# Reading a minibinder's interface with a polyketide cyclase

The surface this binder covers on its target, a polyketide cyclase from Pseudomonadota, spans a helix, several strands and nearby loops, with hydrophobic side chains lying beside charged ones. The binder, a 93-residue miniprotein, meets it mainly through its second helix, its fourth helix and the loop after the fourth.

Target sequence: MSIQAKKASRIFLGSALTILLARSALAETPEDTREACNLQPSEVVEKFVDMLFMQKLVRPAFETWVVEDYIQHKPSMGDGRETVIRFLEDIFERMPDRSYRIHRVIASGDLVAVHYHTQANANELGLAIVDIFRVRNCKIVEHWDVVQPVPETSQNDNTMF

Starting binder: SSMTEEERQEGKRAIREYVEGAAPGVSEEDQRLIRDFIQQALQTPAGVNLMQELIATGDPDEAEEALRDFVAEYEIQLDDDGIQRVLRIVRGE

Here is the predicted structure of the unmutated complex.
Amino acid sequence: MSIQAKKASRIFLGSALTILLARSALAETPEDTREACNLQPSEVVEKFVDMLFMQKLVRPAFETWVVEDYIQHKPSMGDGRETVIRFLEDIFERMPDRSYRIHRVIASGDLVAVHYHTQANANELGLAIVDIFRVRNCKIVEHWDVVQPVPETSQNDNTMF
Amino acid sequence: SSMTEEERQEGKRAIREYVEGAAPGVSEEDQRLIRDFIQQALQTPAGVNLMQELIATGDPDEAEEALRDFVAEYEIQLDDDGIQRVLRIVRGE
């Protein structure tokens, strides 16, 4: 029943670091220690959202997985990762109980869509969100989204998720 | 206190009219910003309440905190510059 609640951040960071360090330690020269991208776009985005949403490690997630000057398509937000880092840090400070439930990850070529439910707290109906990311060279380079508040009523019993 | 659906729809119309009337001289970029923000905000009763508060309160610090709380609650992607632009447009500053 109960899953041992070892924080995924330790296992995730340790595994990624161990793999990188092990490969780097086997390299003969510094130029040969460059990591090749061996992750699919969906794997990059899944690692990013795990760090960002589940572990709430905002700056580490962006600095690891997102290029500095990534392209933002949301009209109310500027390009580049620093702006969104500060935005999400403020969200998590103001809404420390905010939760995320990822329902699906869909990839096609270098594009990855993440469909999820987020709630500021357990008493809110929350938001249905699809984030779309473009991935190149194991980094997120571009972002779009669509957001819909979960309505109080529905014509069906299937949920938005 | 809860808002009736009729009150919510009336509030939405009044807010749109106020923003349209307060926007002369606003750049095309800022007009797109505020239109997008209003469209997202007015989807919920909380957003209607927020807009009424931003328009009515005389305290700019209270207005900014209310907007930042709303943006955080509803995950509206609005950076610090966007926050100030929305406040300027809505409050006539």

All structures and outcomes here are computed, so read every effect on binding as a prediction rather than a measurement. Each variant is made from the best design so far, called the parent, and compared with it. Replacements are always in the binder.

## A72G

What happens when A72, in the fourth helix, loses its methyl group? The replacement is predicted to be harmful. In the parent, alanine nestles against target I91, R94 and M95, and its backbone hydrogen-bonds to target R98. The glycine variant cannot be placed reliably, so its contacts are unknown. Glycine offers less nonpolar surface and tends to loosen helices, and either could matter.

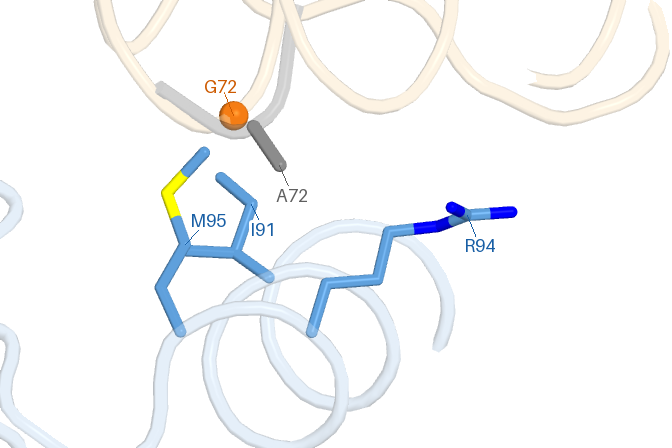
A72G beside target I91, R94 and M95, with the old side chain in gray, the new one in orange and target residues in blue. Only one of the repeated predictions is pictured each time, with dashes for its possible hydrogen bonds; the text counts only contacts that most of the models share.

## L33N/R68W

How does asparagine in the second helix fare alongside tryptophan in the fourth? The pair scores below the parent. Binder L33 rested on target S76, while R68 lay along target R94 despite their shared positive charge. Removing that repulsion sounds attractive, but the variant's position on the target is uncertain, and neither replacement can be singled out.

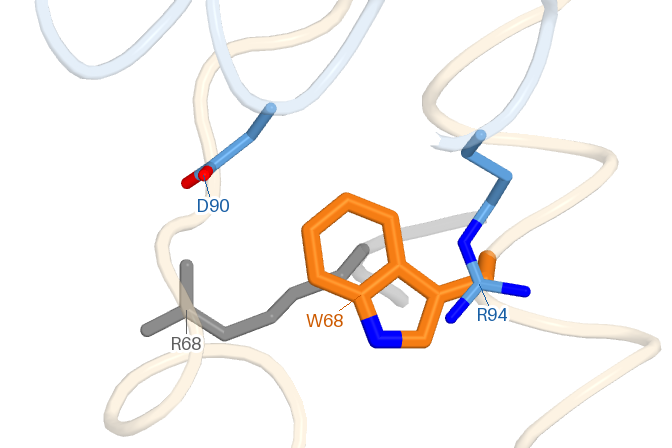
R68W with target D90 and R94.

## D36Y/E65W

Can the second and fourth helices each trade an acid for an aromatic ring? The trade is predicted to be harmless, though no gain, and the parent stays. Binder D36 only grazed target P75 and S76; tyrosine settles against them and hydrogen-bonds to target K74, while binder Q40 loses its own bond to that lysine. Tryptophan gives up E65's salt bridge with target R94 and merely brushes it. Gains and losses may cancel.

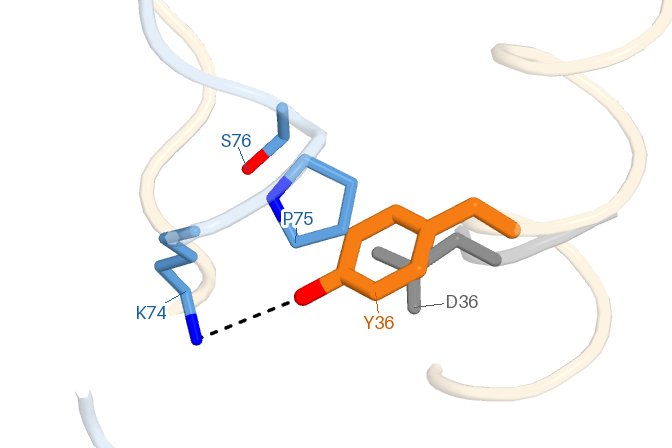
D36Y with target K74, P75 and S76.

## R68E/E73D

What if the fourth helix reverses one charge and shortens an acid? This is predicted to destabilize the complex. Glutamate at 68 might have paired with target R94, but no dependable binding arrangement emerges to show it. At 73, where the parent's backbone bonds to target R98, aspartate keeps a negative charge that sat near target E124, and it is also a poorer helix former. The cause remains unresolved.

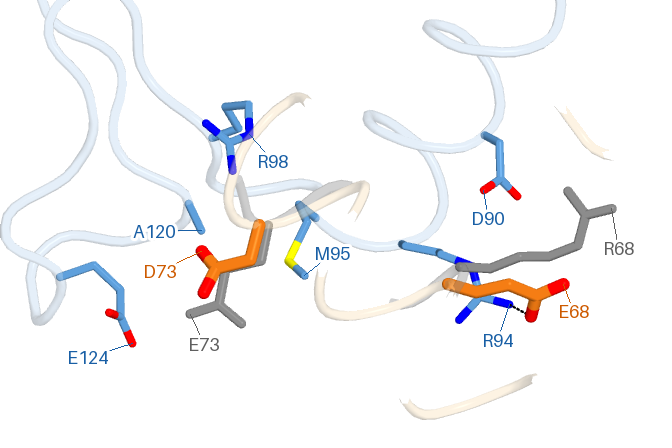
E73D and R68E with target D90, R94, M95, R98, A120 and E124.

## I76K/Q77H

Does the loop after the fourth helix take to lysine and histidine? The modelled interface deteriorates. Binder I76 just reached target F87, and Q77 lay against target K74, M77 and F87, with a backbone hydrogen bond to target S76. A new charge beside this partly hydrophobic patch could be costly, but the variant's placement is too doubtful to tell.

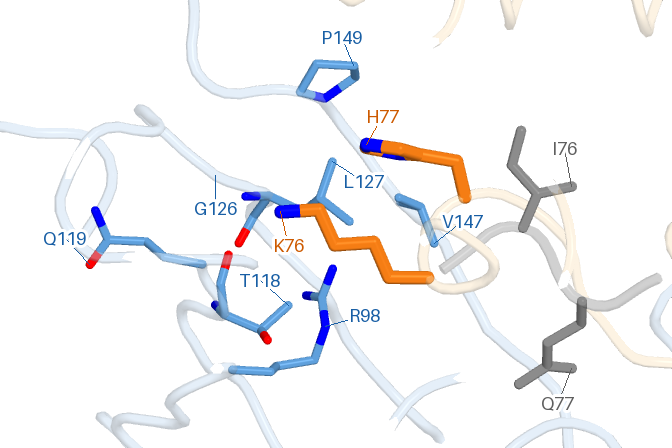
Q77H and I76K, laid onto the earlier design's pose, with target R98, T118, Q119, G126, L127, V147 and P149.

## Q77Y

And tyrosine alone at loop position 77? The modelled interface improves greatly, and this variant becomes the parent. The ring lies across target S76, M77, T83 and F87, giving up glutamine's contact with target K74 and its backbone bond to S76. A broad aromatic face probably suits the methionine and phenylalanine better than a flexible amide does.

The surroundings shift too. Binder E73 now meets target A120, while binder L33 leaves target S76, Q40 loses its bond to target K74, and E75 no longer leans on target Y100.

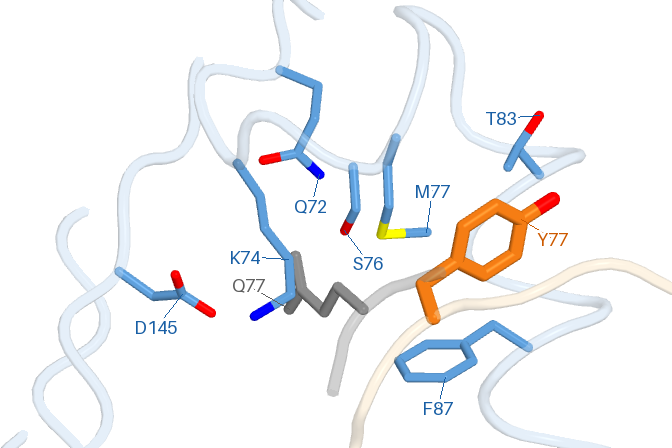
Q77Y with target Q72, K74, S76, M77, T83, F87 and D145.

## R8Y/E75W

Do aromatics belong in the first helix and at loop position 75? Together they are predicted to be harmful. Position 8 has no lasting contact with the target either way. Tryptophan reaches into a hydrophobic group that includes target F53, L88, I91, F92, L127 and I129, but forfeits E75's salt bridge with target R98 and hydrogen bond to target Y100. Those polar links may be worth more than the extra packing, although the replacement was not tested alone.

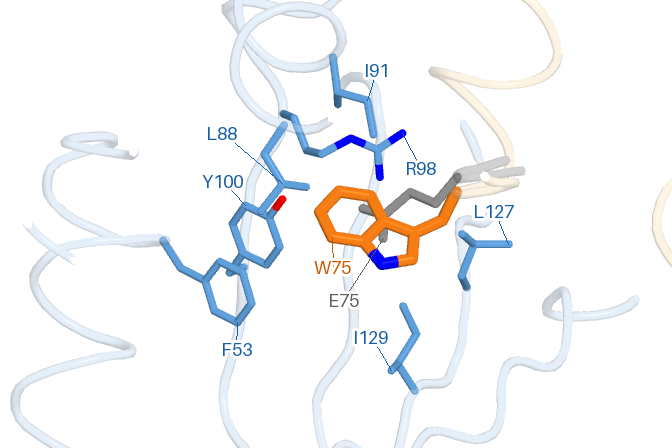
E75W with target F53, L88, I91, R98, Y100, L127 and I129.

## R8F/Q43R

What comes of phenylalanine in the first helix with arginine in the second? The pair is predicted to stabilize the complex, and both are carried forward. Binder R43 keeps glutamine's contact with target P149 and adds a hydrogen bond to the backbone of target V147, a natural job for a long hydrogen-bond donor. F8 makes no steady contact, so arginine is the likelier contributor, though the two are not separated.

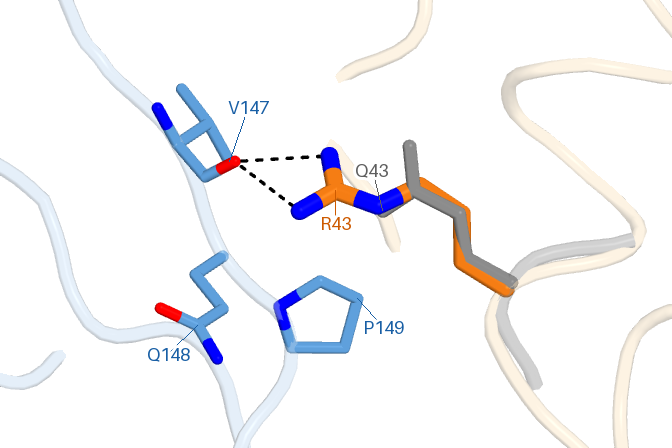
Q43R with target V147, Q148 and P149.

## E65Y/D69M

Can two acids on the fourth helix give way to uncharged side chains? This variant scores below the parent. Binder E65 and D69 both formed salt bridges with target R94. Tyrosine holds no contact, and methionine lies against target R94 and M95 without balancing the charge. The exposed arginine seems to prefer an acidic partner.

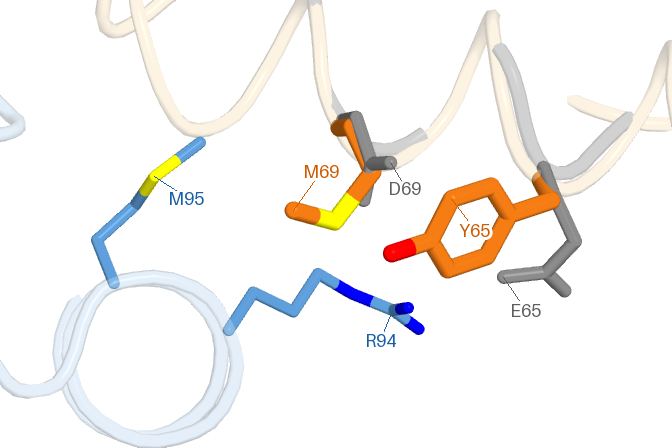
D69M and E65Y with target R94 and M95.

## Y74E

How does glutamate do in place of Y74, at the end of the fourth helix? It is predicted to destabilize the complex. Tyrosine sat against target L127, whereas glutamate only skims that leucine and target R98, forming no salt bridge. The lost hydrophobic cover is a plausible cause.

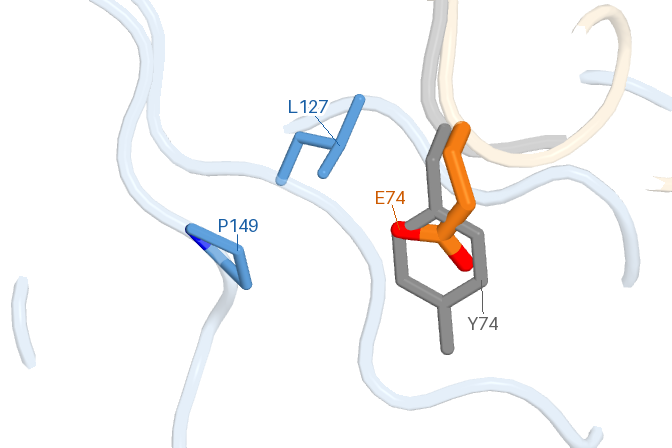
Y74E with target L127 and P149.

## D69W/Y77F

What follows from tryptophan in the fourth helix and phenylalanine in the loop? The modelled interface deteriorates. Binder F77 keeps all of tyrosine's partners. W69 touches target R94 and M95 but sacrifices the salt bridge, while binder A72 loses contact with R94 and E73 with target A120. Suspicion therefore falls on position 69, without proof.

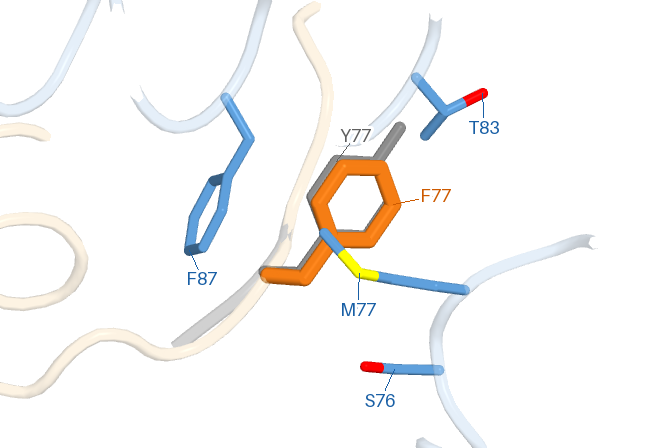
Y77F with target S76, M77, T83 and F87.

## R43G/A72S

Are glycine in the second helix and serine in the fourth acceptable? The combination is predicted to be harmful. Glycine gives up arginine's hold on target V147 and P149. Serine retains alanine's contacts, though it brings a hydroxyl next to target I91 and M95. The missing arginine is the visible loss, but either replacement could contribute.

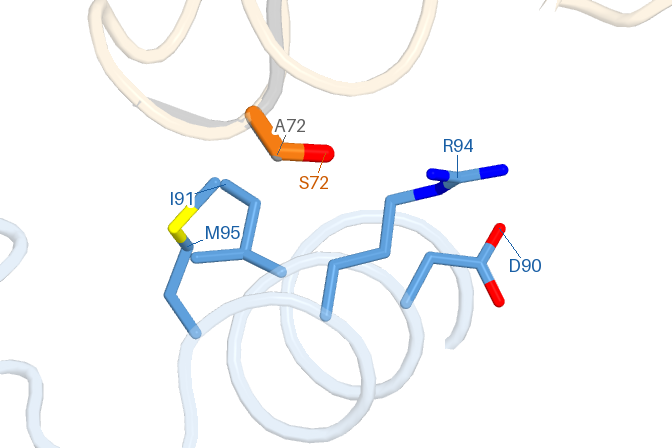
A72S with target D90, I91, R94 and M95.

## V26L

Does a slightly larger side chain at loop position 26 matter? It is predicted to be harmless and brings no advantage, so valine stays. Neither residue keeps in contact with the target, which fits the unchanged outcome.

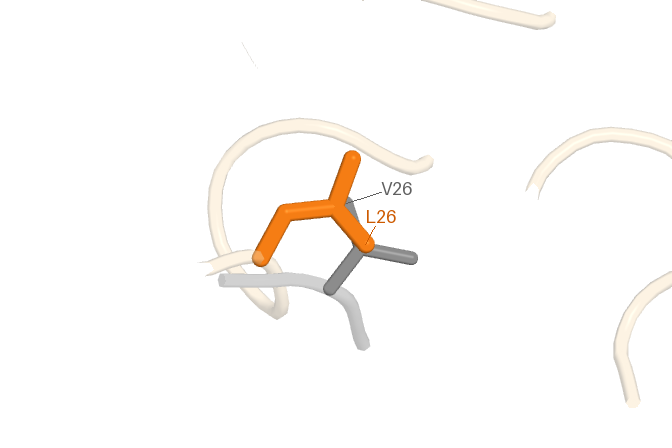
V26L, with no target residue close enough to be drawn.

## S2K/M3H

What about lysine and histidine at the binder's N-terminus? The variant scores about level with the parent and is not kept. Binder S2 and M3 had only a glancing contact with target E152, and their replacements have no steady contact. Even lysine finds no lasting partnership with that acid.

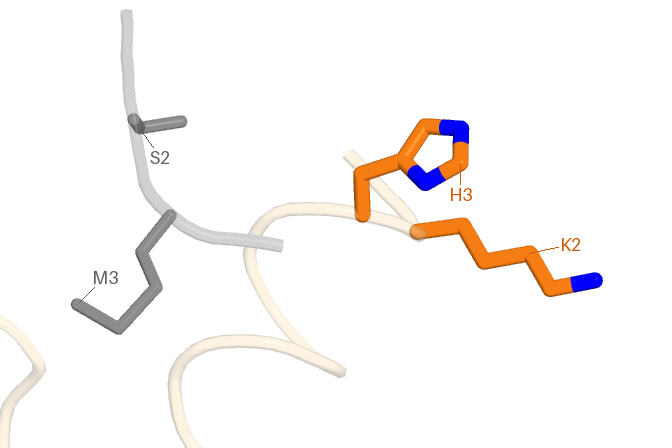
S2K and M3H, with the old binder laid onto the new pose and no target residue close enough to be drawn.

## V71L/E73A

How does the fourth helix respond to leucine at 71 and alanine at 73? The pair is predicted to be helpful and becomes the parent. Binder E73 lay against target A120 and E124, putting two negative charges close together. Alanine removes that conflict, touches target M95 and preserves the backbone bond to target R98. Position 71 has no steady target contact in either design, but leucine favors helices more than valine and may share the credit.

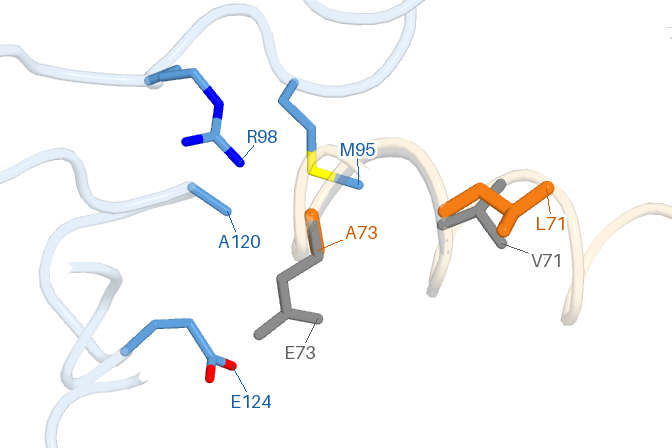
E73A and V71L with target M95, R98, A120 and E124.

## E65K/R68I

What if the fourth helix takes lysine at 65 and isoleucine at 68? The result scores below the parent. Isoleucine keeps contact with target R94 without arginine's like charge. However, lysine abandons E65's salt bridge, and binder D69 loses its bridge as well. Again, leaving R94 without an acidic partner accompanies a poorer prediction.

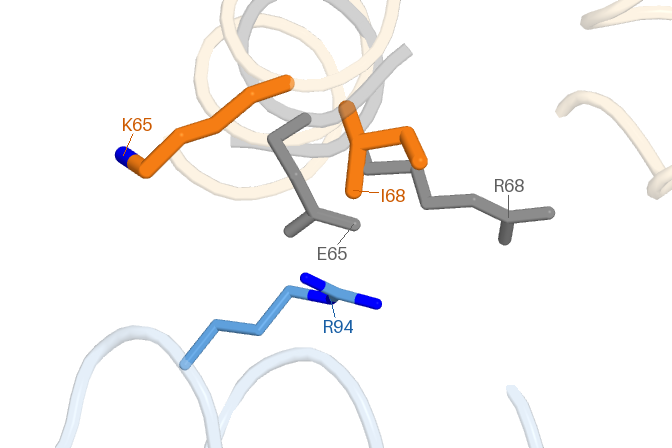
R68I and E65K with target R94.

## A73K/Y77F

Does lysine in the fourth helix work with phenylalanine in the loop? The pair is predicted to be harmless but no better, so the parent stands. Binder K73 exchanges contact with target M95 for A120 and a salt bridge to target E124, yet no net gain follows. F77 again keeps tyrosine's partners, suggesting that the ring matters more than the hydroxyl.

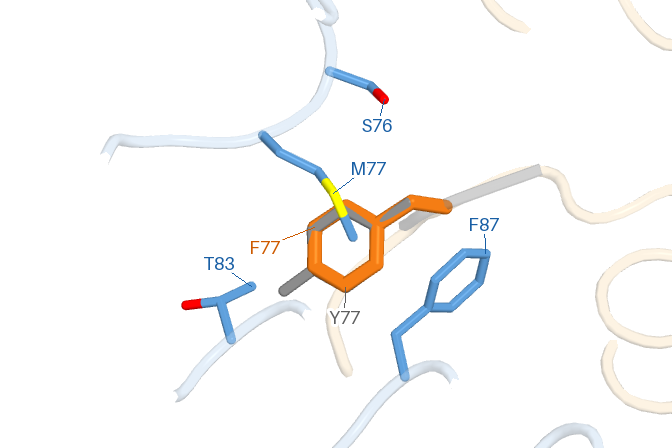
Y77F with target S76, M77, T83 and F87.

## A73Y/I76F

How do rings fare at helix position 73 and loop position 76? They are predicted to destabilize the complex. Tyrosine keeps alanine's contacts, reaches target A120 and E124, and hydrogen-bonds to the backbone of target G126. Phenylalanine, like isoleucine, only grazes target F87. Binder Y74 also gains target P149, and the backbones of binder E75 and Y77 bond to target K74 and S76, respectively. These added contacts do not explain the decline.

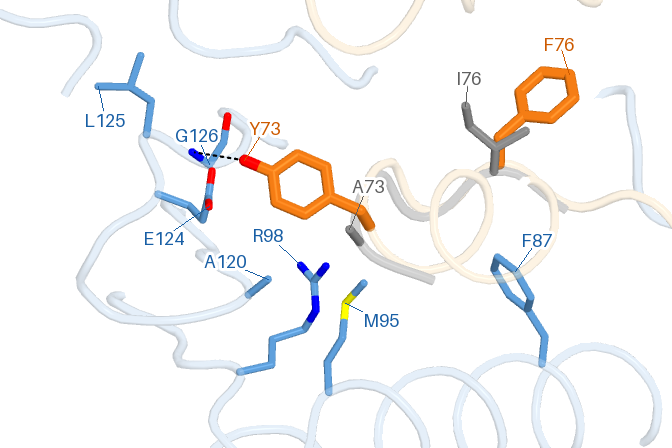
A73Y and I76F with target F87, M95, R98, A120, E124, L125 and G126.

## What this target wants

The best design carries R8F/Q43R/V71L/E73A/Q77Y. It scores far above the starting binder, and its interface is predicted with confidence.

Final binder: SSMTEEEFQEGKRAIREYVEGAAPGVSEEDQRLIRDFIQQALRTPAGVNLMQELIATGDPDEAEEALRDFLAAYEIYLDDDGIQRVLRIVRGE

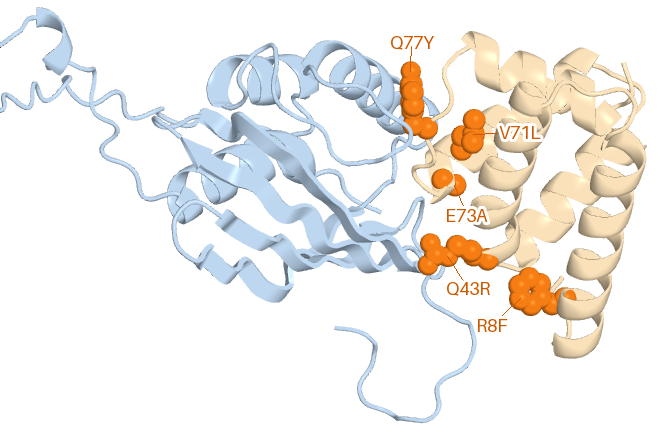
The whole final complex, with the target in pale blue, the binder in pale orange and side chains that differ from the start as orange spheres.

The predictions favor an aromatic ring at binder position 77, against target M77, T83 and F87; tyrosine there gives the largest gain. They also favor tyrosine over glutamate at 74, beside target L127, and alanine at 72, against target I91, R94 and M95.

Around this packing, the favored designs keep acids facing the target's arginines: binder E65 and D69 toward R94, and E75 toward R98. Arginine at binder 43 reaches the backbone of target V147 and, with binder T44, covers target P149. At binder 73, alanine or lysine appears more suitable than an acid near target E124. Most of these preferences come from paired replacements and are correspondingly tentative.

The predictions argue against glycine at 72, leaving target R94 without an acidic partner, and trading the salt bridges at 69 or 75 for hydrophobic bulk. Extra contacts alone do not guarantee a better modelled complex.